# Reading a minibinder's interface with a MerR family regulator

The starting design is an 80-residue minibinder that lays its second helix across a MerR family transcriptional regulator from Paenibacillaceae.

Target sequence: MEKKVMNIGSVSELTGLSERQIRYYEERKLIFPERTRGKTRKYSFEDVEKIKEIHQKLTDGFTTFEIKQWQAKKWSKSI

Starting design: MSKVLKLYERLRADEGFVDFDDLFILTIMFADENGSEEAEKLKKRAEKLFEEAKKKGETMVSKAEANIFLDEIEKIDASQ

The predicted pose of the binder on its target:
């Protein structure tokens, strides 16, 4: 489990995405940053890779629903 | 709107209710690429609508309402 140490500004620089887009991914439960006591979002390098993958899928024309299904299959713990 | 063209065309082609998440992310990505003041204003309108929809627990918008945003995107993009 990777530690979540990066703030959103660093993630924005690493991904090339606006902070609004990154916040939206959290709002849609596509990523799950941690919150500090001051409510600052913290991200891991795994989160950065997920953000890049989500963005690529959107530019390829996939909907958010399809992206969620793809993530569920890729990361699913089968029941 | 080169980065968002595929998603734009897909939402334009849909005939039913439109998932608001798709409309909102399209608008964010368009505004981030376009950079104009008009695109930023459209993004602000979308954010307001999104927050209102979330408060009501709504996840879909009518095609007519979605087309308002899609038409504005097309208009802004075409302004050269």
């Amino acid at each position: 489990m990777e530690k979540k140490v990066m703030n959103i500004g660093s993630v924005s620089e690493l991904t090339g995405l606006s902070e609004r887009q990154i916040r939206y991914y959290e709002e849609r439960k596509l990523i799950f940053p941690e919150r500090t006591r001051g409510k600052t979002r913290k991200y891991s390098f795994e989160d950065v890779e997920k953000i890049k993958e989500i963005h690529q899928k959107l530019t390829d024309g996939f909907t958010t629903f399809e992206i969620k299904q793809w993530q569920a299959k890729k990361w699913s713990k089968s029941i | 709107m080169s980065k968002v063209l595929k998603l734009y065309e897909r939402l334009r082609a849909d005939e039913g209710f439109v998932d608001f998440d798709d409309l909102f992310i399209l608008t964010i990505m368009f505004a981030d690429e376009n950079g104009s003041e008009e695109a930023e204003k459209l993004k602000k309108r979308a954010e307001k609508l999104f927050e209102e929809a979330k408060k009501k627990g709504e996840t879909m918008v009518s095609k007519a309402e979605a087309n308002i945003f899609l038409d504005e995107i097309e208009k802004i993009d075409a302004s050269q």

On binder helix 2, Phe24, Ile25 and Ile28 gather around target Tyr24, while Ile25 and Met29 rest against target Leu58. Binder Asp21 and Asp22 add polar contacts nearby. Helix 1 meets the target stretch from Asp60 to Glu66, and helix 3 reaches target Arg20 and Tyr24.

All structures and effects on binding here are computed predictions, not measurements. Each design is compared with the baseline, the best design so far.

## The interface rim and helix 2

Problem: Is F20Y predicted to improve on the baseline?

Solution: No, the two are roughly equal, and the baseline stays. Binder Phe20 only grazes target Tyr24, and tyrosine finds no lasting partner, so there seems little to gain or lose.

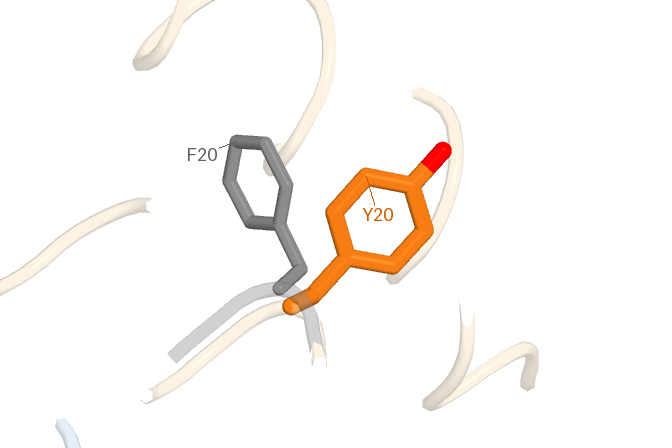
F20Y, with the old side chain gray and the new one orange; target residues, blue in other close-ups, are too distant to be drawn. Throughout, dashed lines are the polar contacts of just the one model drawn; the text follows the consensus of the predictions, so the two can differ.

Problem: How would K6R+I28V change the binder's engagement with the target?

Solution: It weakens predicted engagement. Binder Arg6 keeps lysine's contact with target Asp60 and adds a salt bridge. Val28, however, loses isoleucine's packing against target Arg20, Gln21 and Tyr24, and binder Phe50 leaves Tyr24 too. Valine may be too short, though the mutations are not tested separately.

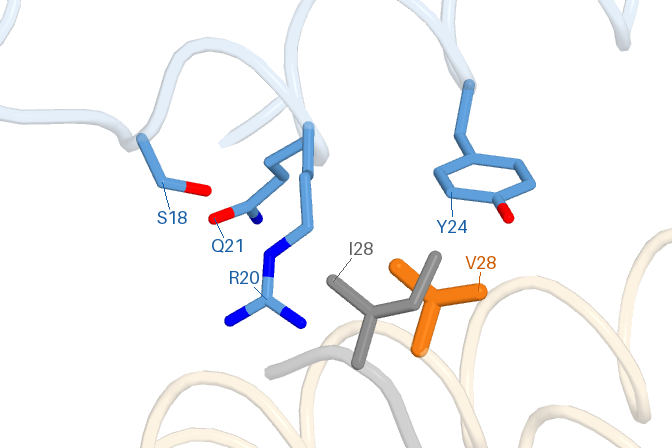
I28V beside target Ser18, Arg20, Gln21 and Tyr24.

Problem: How would F50Q change the interaction?

Solution: It likely wouldn't change the modelled interaction, so Phe50 stays. This helix 3 residue leans on target Tyr24, whereas glutamine hydrogen-bonds to it. One contact may compensate for the other.

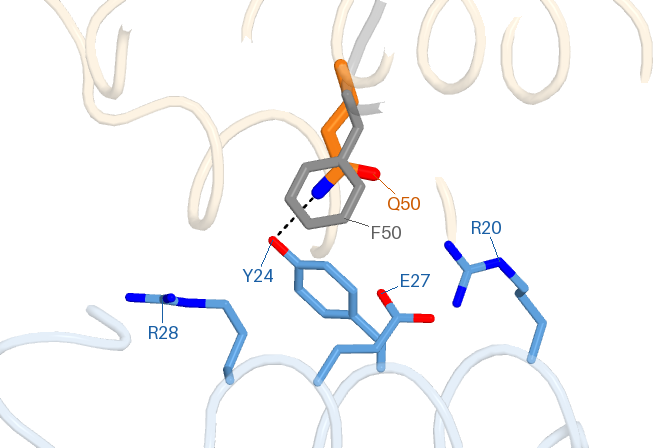
F50Q with target Arg20, Tyr24, Glu27 and Arg28.

## Around the target's Gly61 loop

Problem: Does the L7V design gain or lose affinity?

Solution: It loses a great deal of predicted affinity. Leu7, on binder helix 1, sits against target Gly61, where the absence of a side chain allows a close approach to the backbone. The mutant cannot be placed reliably on the target; perhaps valine lacks the reach to fill that spot.

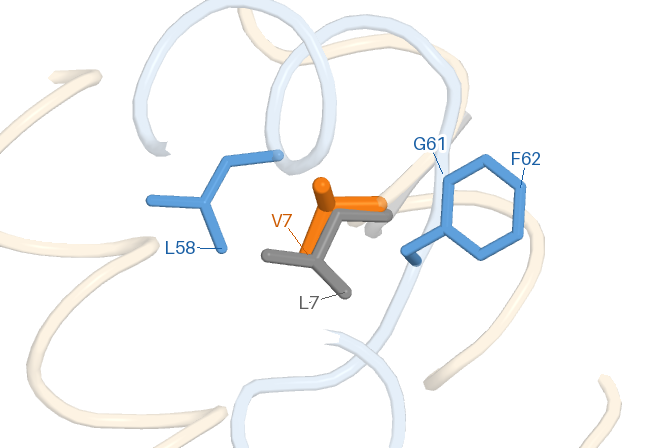
L7V near target Leu58, Gly61 and Phe62.

Problem: Is binding diminished in the K6H+M29A design?

Solution: Yes, predicted binding is sharply diminished. In the baseline, binder Lys6 touches target Asp60 and binder Met29 covers target Leu58. With both long side chains replaced, no convincing complex emerges. Lost hydrophobic cover is a plausible cause, but either mutation could be responsible.

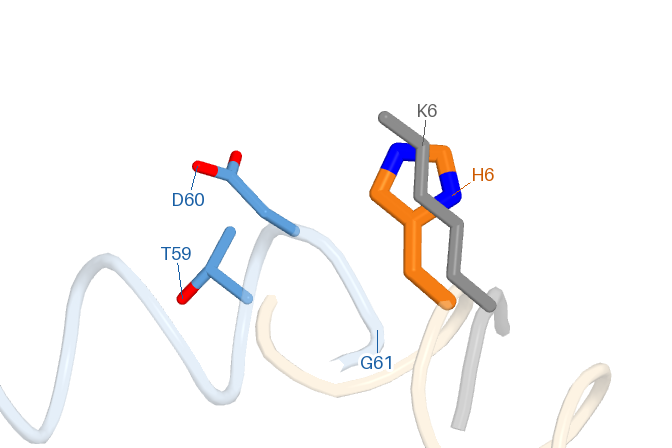
K6H beside target Thr59, Asp60 and Gly61.

Problem: What's the verdict on D21G+D22L?

Solution: Strongly unfavourable, with much weaker predicted binding. Binder Asp21 hydrogen-bonds to target Tyr24 and forms a salt bridge with target Arg28, while binder Asp22 hydrogen-bonds to both the backbone and side chain of target Thr64. Neither replacement has a polar side chain, and glycine can loosen a helix, which may explain why the design has no dependable placement.

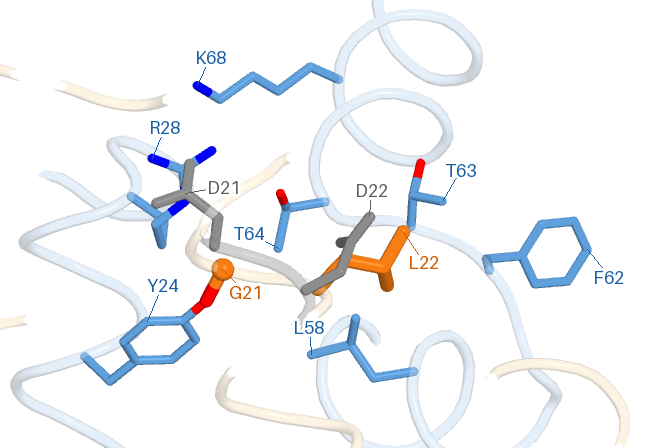
D21G+D22L among target residues including Tyr24, Arg28, Thr63 and Thr64.

## Along binder helices 1 and 2

Problem: Is I28W expected to be an improvement on the baseline?

Solution: No, it is a predicted step backward. Binder Trp28 still touches target Arg20 but gives up Gln21 and Tyr24. Binder Phe24 also loses Arg20, and binder Asp32 loses its hydrogen bond to target Ser18. The large ring probably disturbs its neighbours' fit.

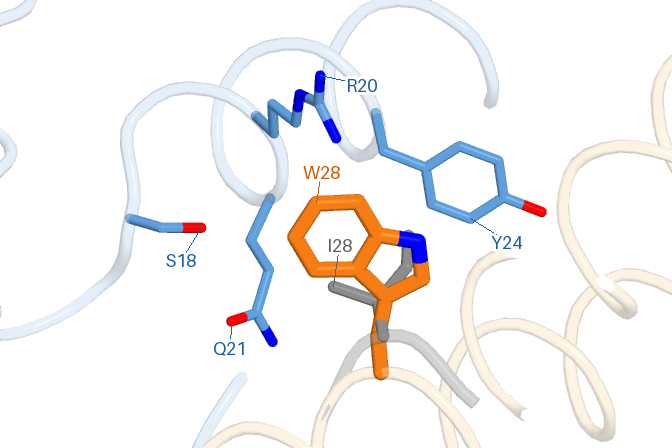
I28W with target Ser18, Arg20, Gln21 and Tyr24.

Problem: What does K3S do to engagement with the target?

Solution: It strengthens modelled engagement, and this design becomes the baseline. Lysine and serine at this helix 1 position both merely brush target Thr59, so the contacts do not explain the gain.

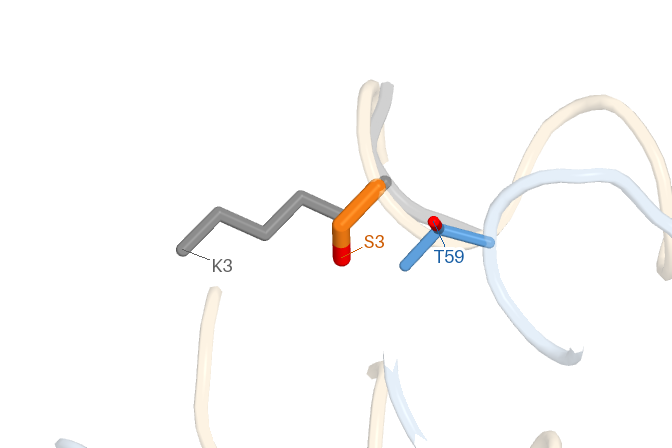
K3S next to target Thr59.

Problem: How would L7H alter the interaction?

Solution: It would greatly weaken the predicted interaction. Binder Leu7 fits against target Gly61, whereas histidine leaves the binder without a trustworthy position. Since a polar ring and the smaller valine both fare badly, the site seems to need leucine's shape as well as its hydrophobicity.

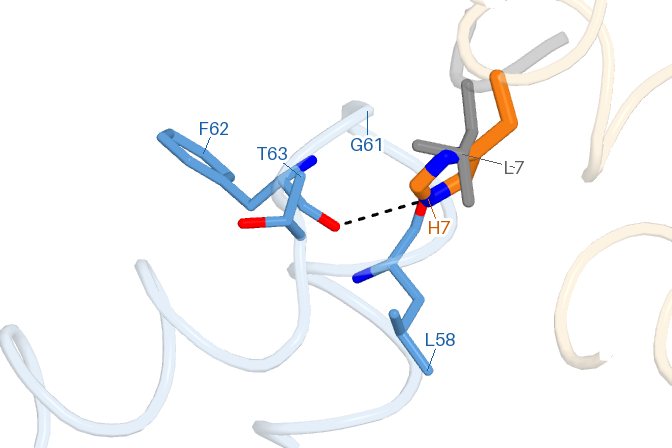
L7H near target Leu58, Gly61, Phe62 and Thr63.

Problem: Does M29R gain or lose affinity for the target?

Solution: It loses predicted affinity. Binder Arg29 retains methionine's contact with target Leu58, reaches Gln21 and hydrogen-bonds to His55 and Thr59. Nearby, binder Asp32 gains a hydrogen bond to target Gln21, and target Tyr24 gains packing from binder Asp21 but loses it from Ile28. Placing a charge against a hydrophobic patch may cost more than the new bonds repay.

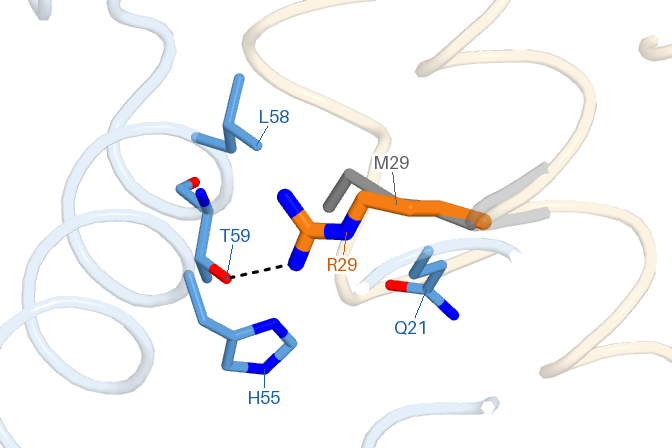
M29R with target Gln21, His55, Leu58 and Thr59.

## Around the target's Arg20 helix

Problem: Does F50E diminish binding?

Solution: No, predicted binding is about the same, and the baseline stays. Binder Glu50 trades packing on target Tyr24 for a salt bridge with target Arg20, but sits near the like charge of target Glu27. These effects may cancel. As with glutamine, the position appears tolerant.

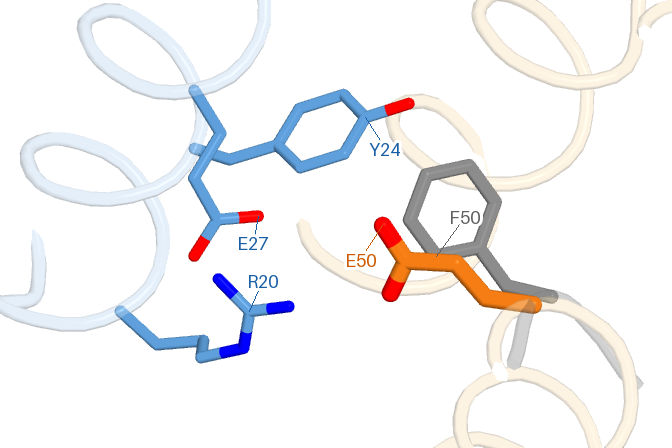
F50E beside target Arg20, Tyr24 and Glu27.

Problem: What's the verdict on D22Q+I28S?

Solution: Very unfavourable, with far weaker computed binding and no reliable bound arrangement. Glutamine may be too long to reproduce binder Asp22's hydrogen bonds to target Thr64, and serine too small and polar to replace binder Ile28 against target Arg20, Gln21 and Tyr24. Their shares of the loss cannot be separated.

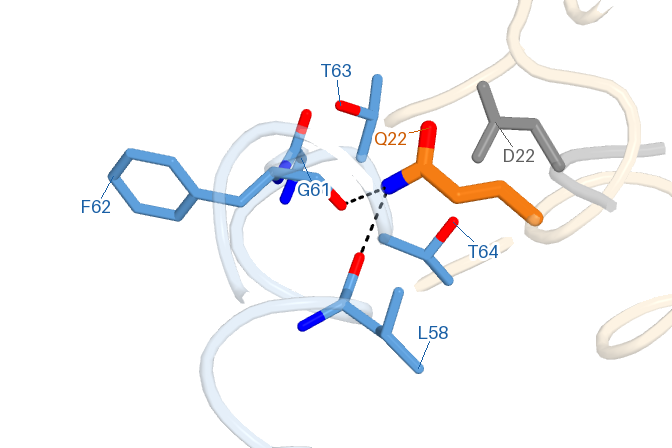
D22Q with target Leu58, Gly61, Phe62, Thr63 and Thr64.

Problem: Is D14Q+I28L predicted to improve on the baseline?

Solution: Yes, and both mutations join K3S in the new baseline. Binder position 14 lies in a loop, with no persistent target contact before or after. Binder Leu28 keeps isoleucine's packing on target Arg20 and Gln21 but drops Tyr24. Leucine generally suits helices better, but the contacts show no clear cause, and neither mutation can take the credit alone.

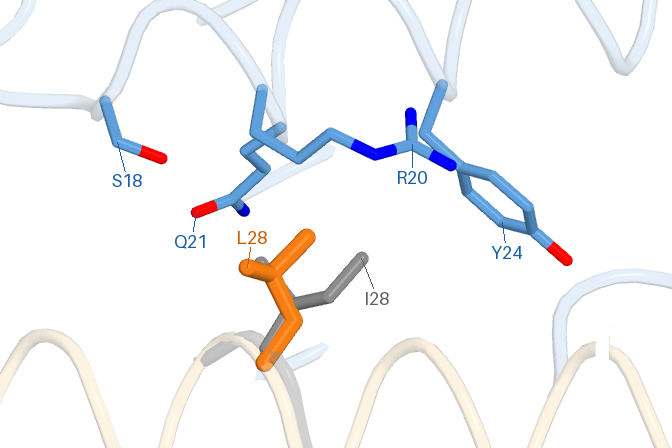
I28L near target Ser18, Arg20, Gln21 and Tyr24.

Problem: How would L28Y change the binder's engagement?

Solution: It weakens predicted engagement. Binder Tyr28 meets target Tyr24 in place of Arg20 and Gln21. Binder Phe24 loses Arg20 and binder Ile25 loses Gln21, although binder Phe50 picks up target Arg28. As with tryptophan, an aromatic ring seems too bulky here.

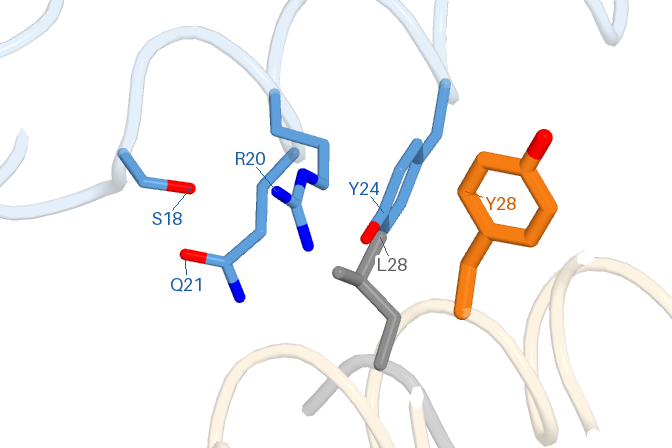
L28Y beside target Ser18, Arg20, Gln21 and Tyr24.

Problem: How would K43L change the interaction?

Solution: It would strengthen the modelled interaction, and the mutation is carried forward. On binder helix 3, Lys43 has no stable target contact, whereas leucine lies against target Arg20. Binder Asp32 and Glu40 also gain salt bridges to that arginine, perhaps helped by the removal of a competing positive charge. The gain comes despite binder Phe24, Ile25 and Phe50 losing their packing on target Arg20, Gln21 and Tyr24, respectively.

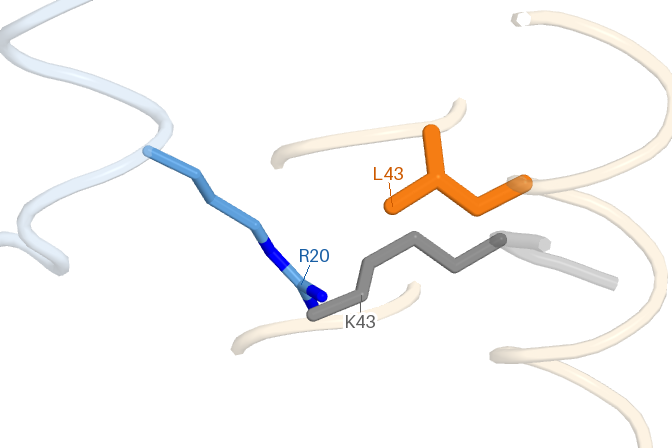
K43L next to target Arg20.

Problem: Does the D22T+L28E design gain or lose affinity?

Solution: It suffers a large loss of predicted affinity. Binder Thr22 preserves aspartate's contacts with target Thr63 and Thr64. Binder Glu28 swaps packing on target Arg20 for a salt bridge and touches Gln21 and Tyr24. Binder Ile25 shifts from target Tyr24 to Arg28, while binder Asp19 and Asp21 gain polar contacts with target Thr64 and Lys68, respectively. These contacts do not account for so large a drop; partly burying glutamate or removing Asp22's charge might contribute.

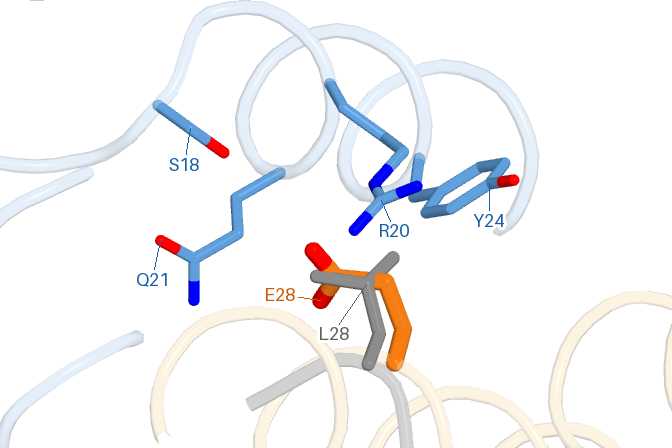
L28E with target Ser18, Arg20, Gln21 and Tyr24.

## The whole interface

The best design carries K3S+D14Q+I28L+K43L. It is predicted to bind far better than the starting design, with a confidently modelled interface.

Final design: MSSVLKLYERLRAQEGFVDFDDLFILTLMFADENGSEEAEKLLKRAEKLFEEAKKKGETMVSKAEANIFLDEIEKIDASQ

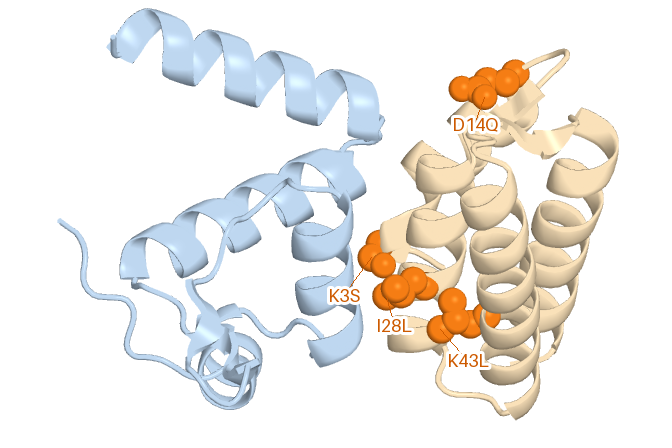
The final complex, with the target pale blue, the binder pale orange and side chains that differ from the start as orange spheres.

Around the target's Gly61 loop, the predictions favour leucine at binder position 7, over valine or histidine. Binder Arg10, never varied, hydrogen-bonds to the Gly61 backbone and pairs with target Glu66. Against target Leu58, they favour hydrophobic methionine over arginine at binder position 29.

On helix 2, they favour keeping Asp21 for target Tyr24 and Arg28, and Asp22 for target Thr64, although these aspartates are changed only in double mutants. Binder Phe24 and Ile25, also never varied, supply packing on target Tyr24. Position 28 does best with a medium-sized aliphatic side chain, leucine or isoleucine. Aromatic rings fare worse there, as do the double mutants carrying valine, serine or glutamate.

Around target Arg20, the favoured arrangement combines packing from binder Leu28 and Leu43 with salt bridges from binder Asp32 and Glu40. At the rim, binder positions 20 and 50 tolerate the replacements tried, and serine is preferred to lysine at position 3. Above all, the predictions favour preserving well-fitted hydrophobic side chains in the middle of the interface, even when a charged replacement offers extra hydrogen bonds or a salt bridge.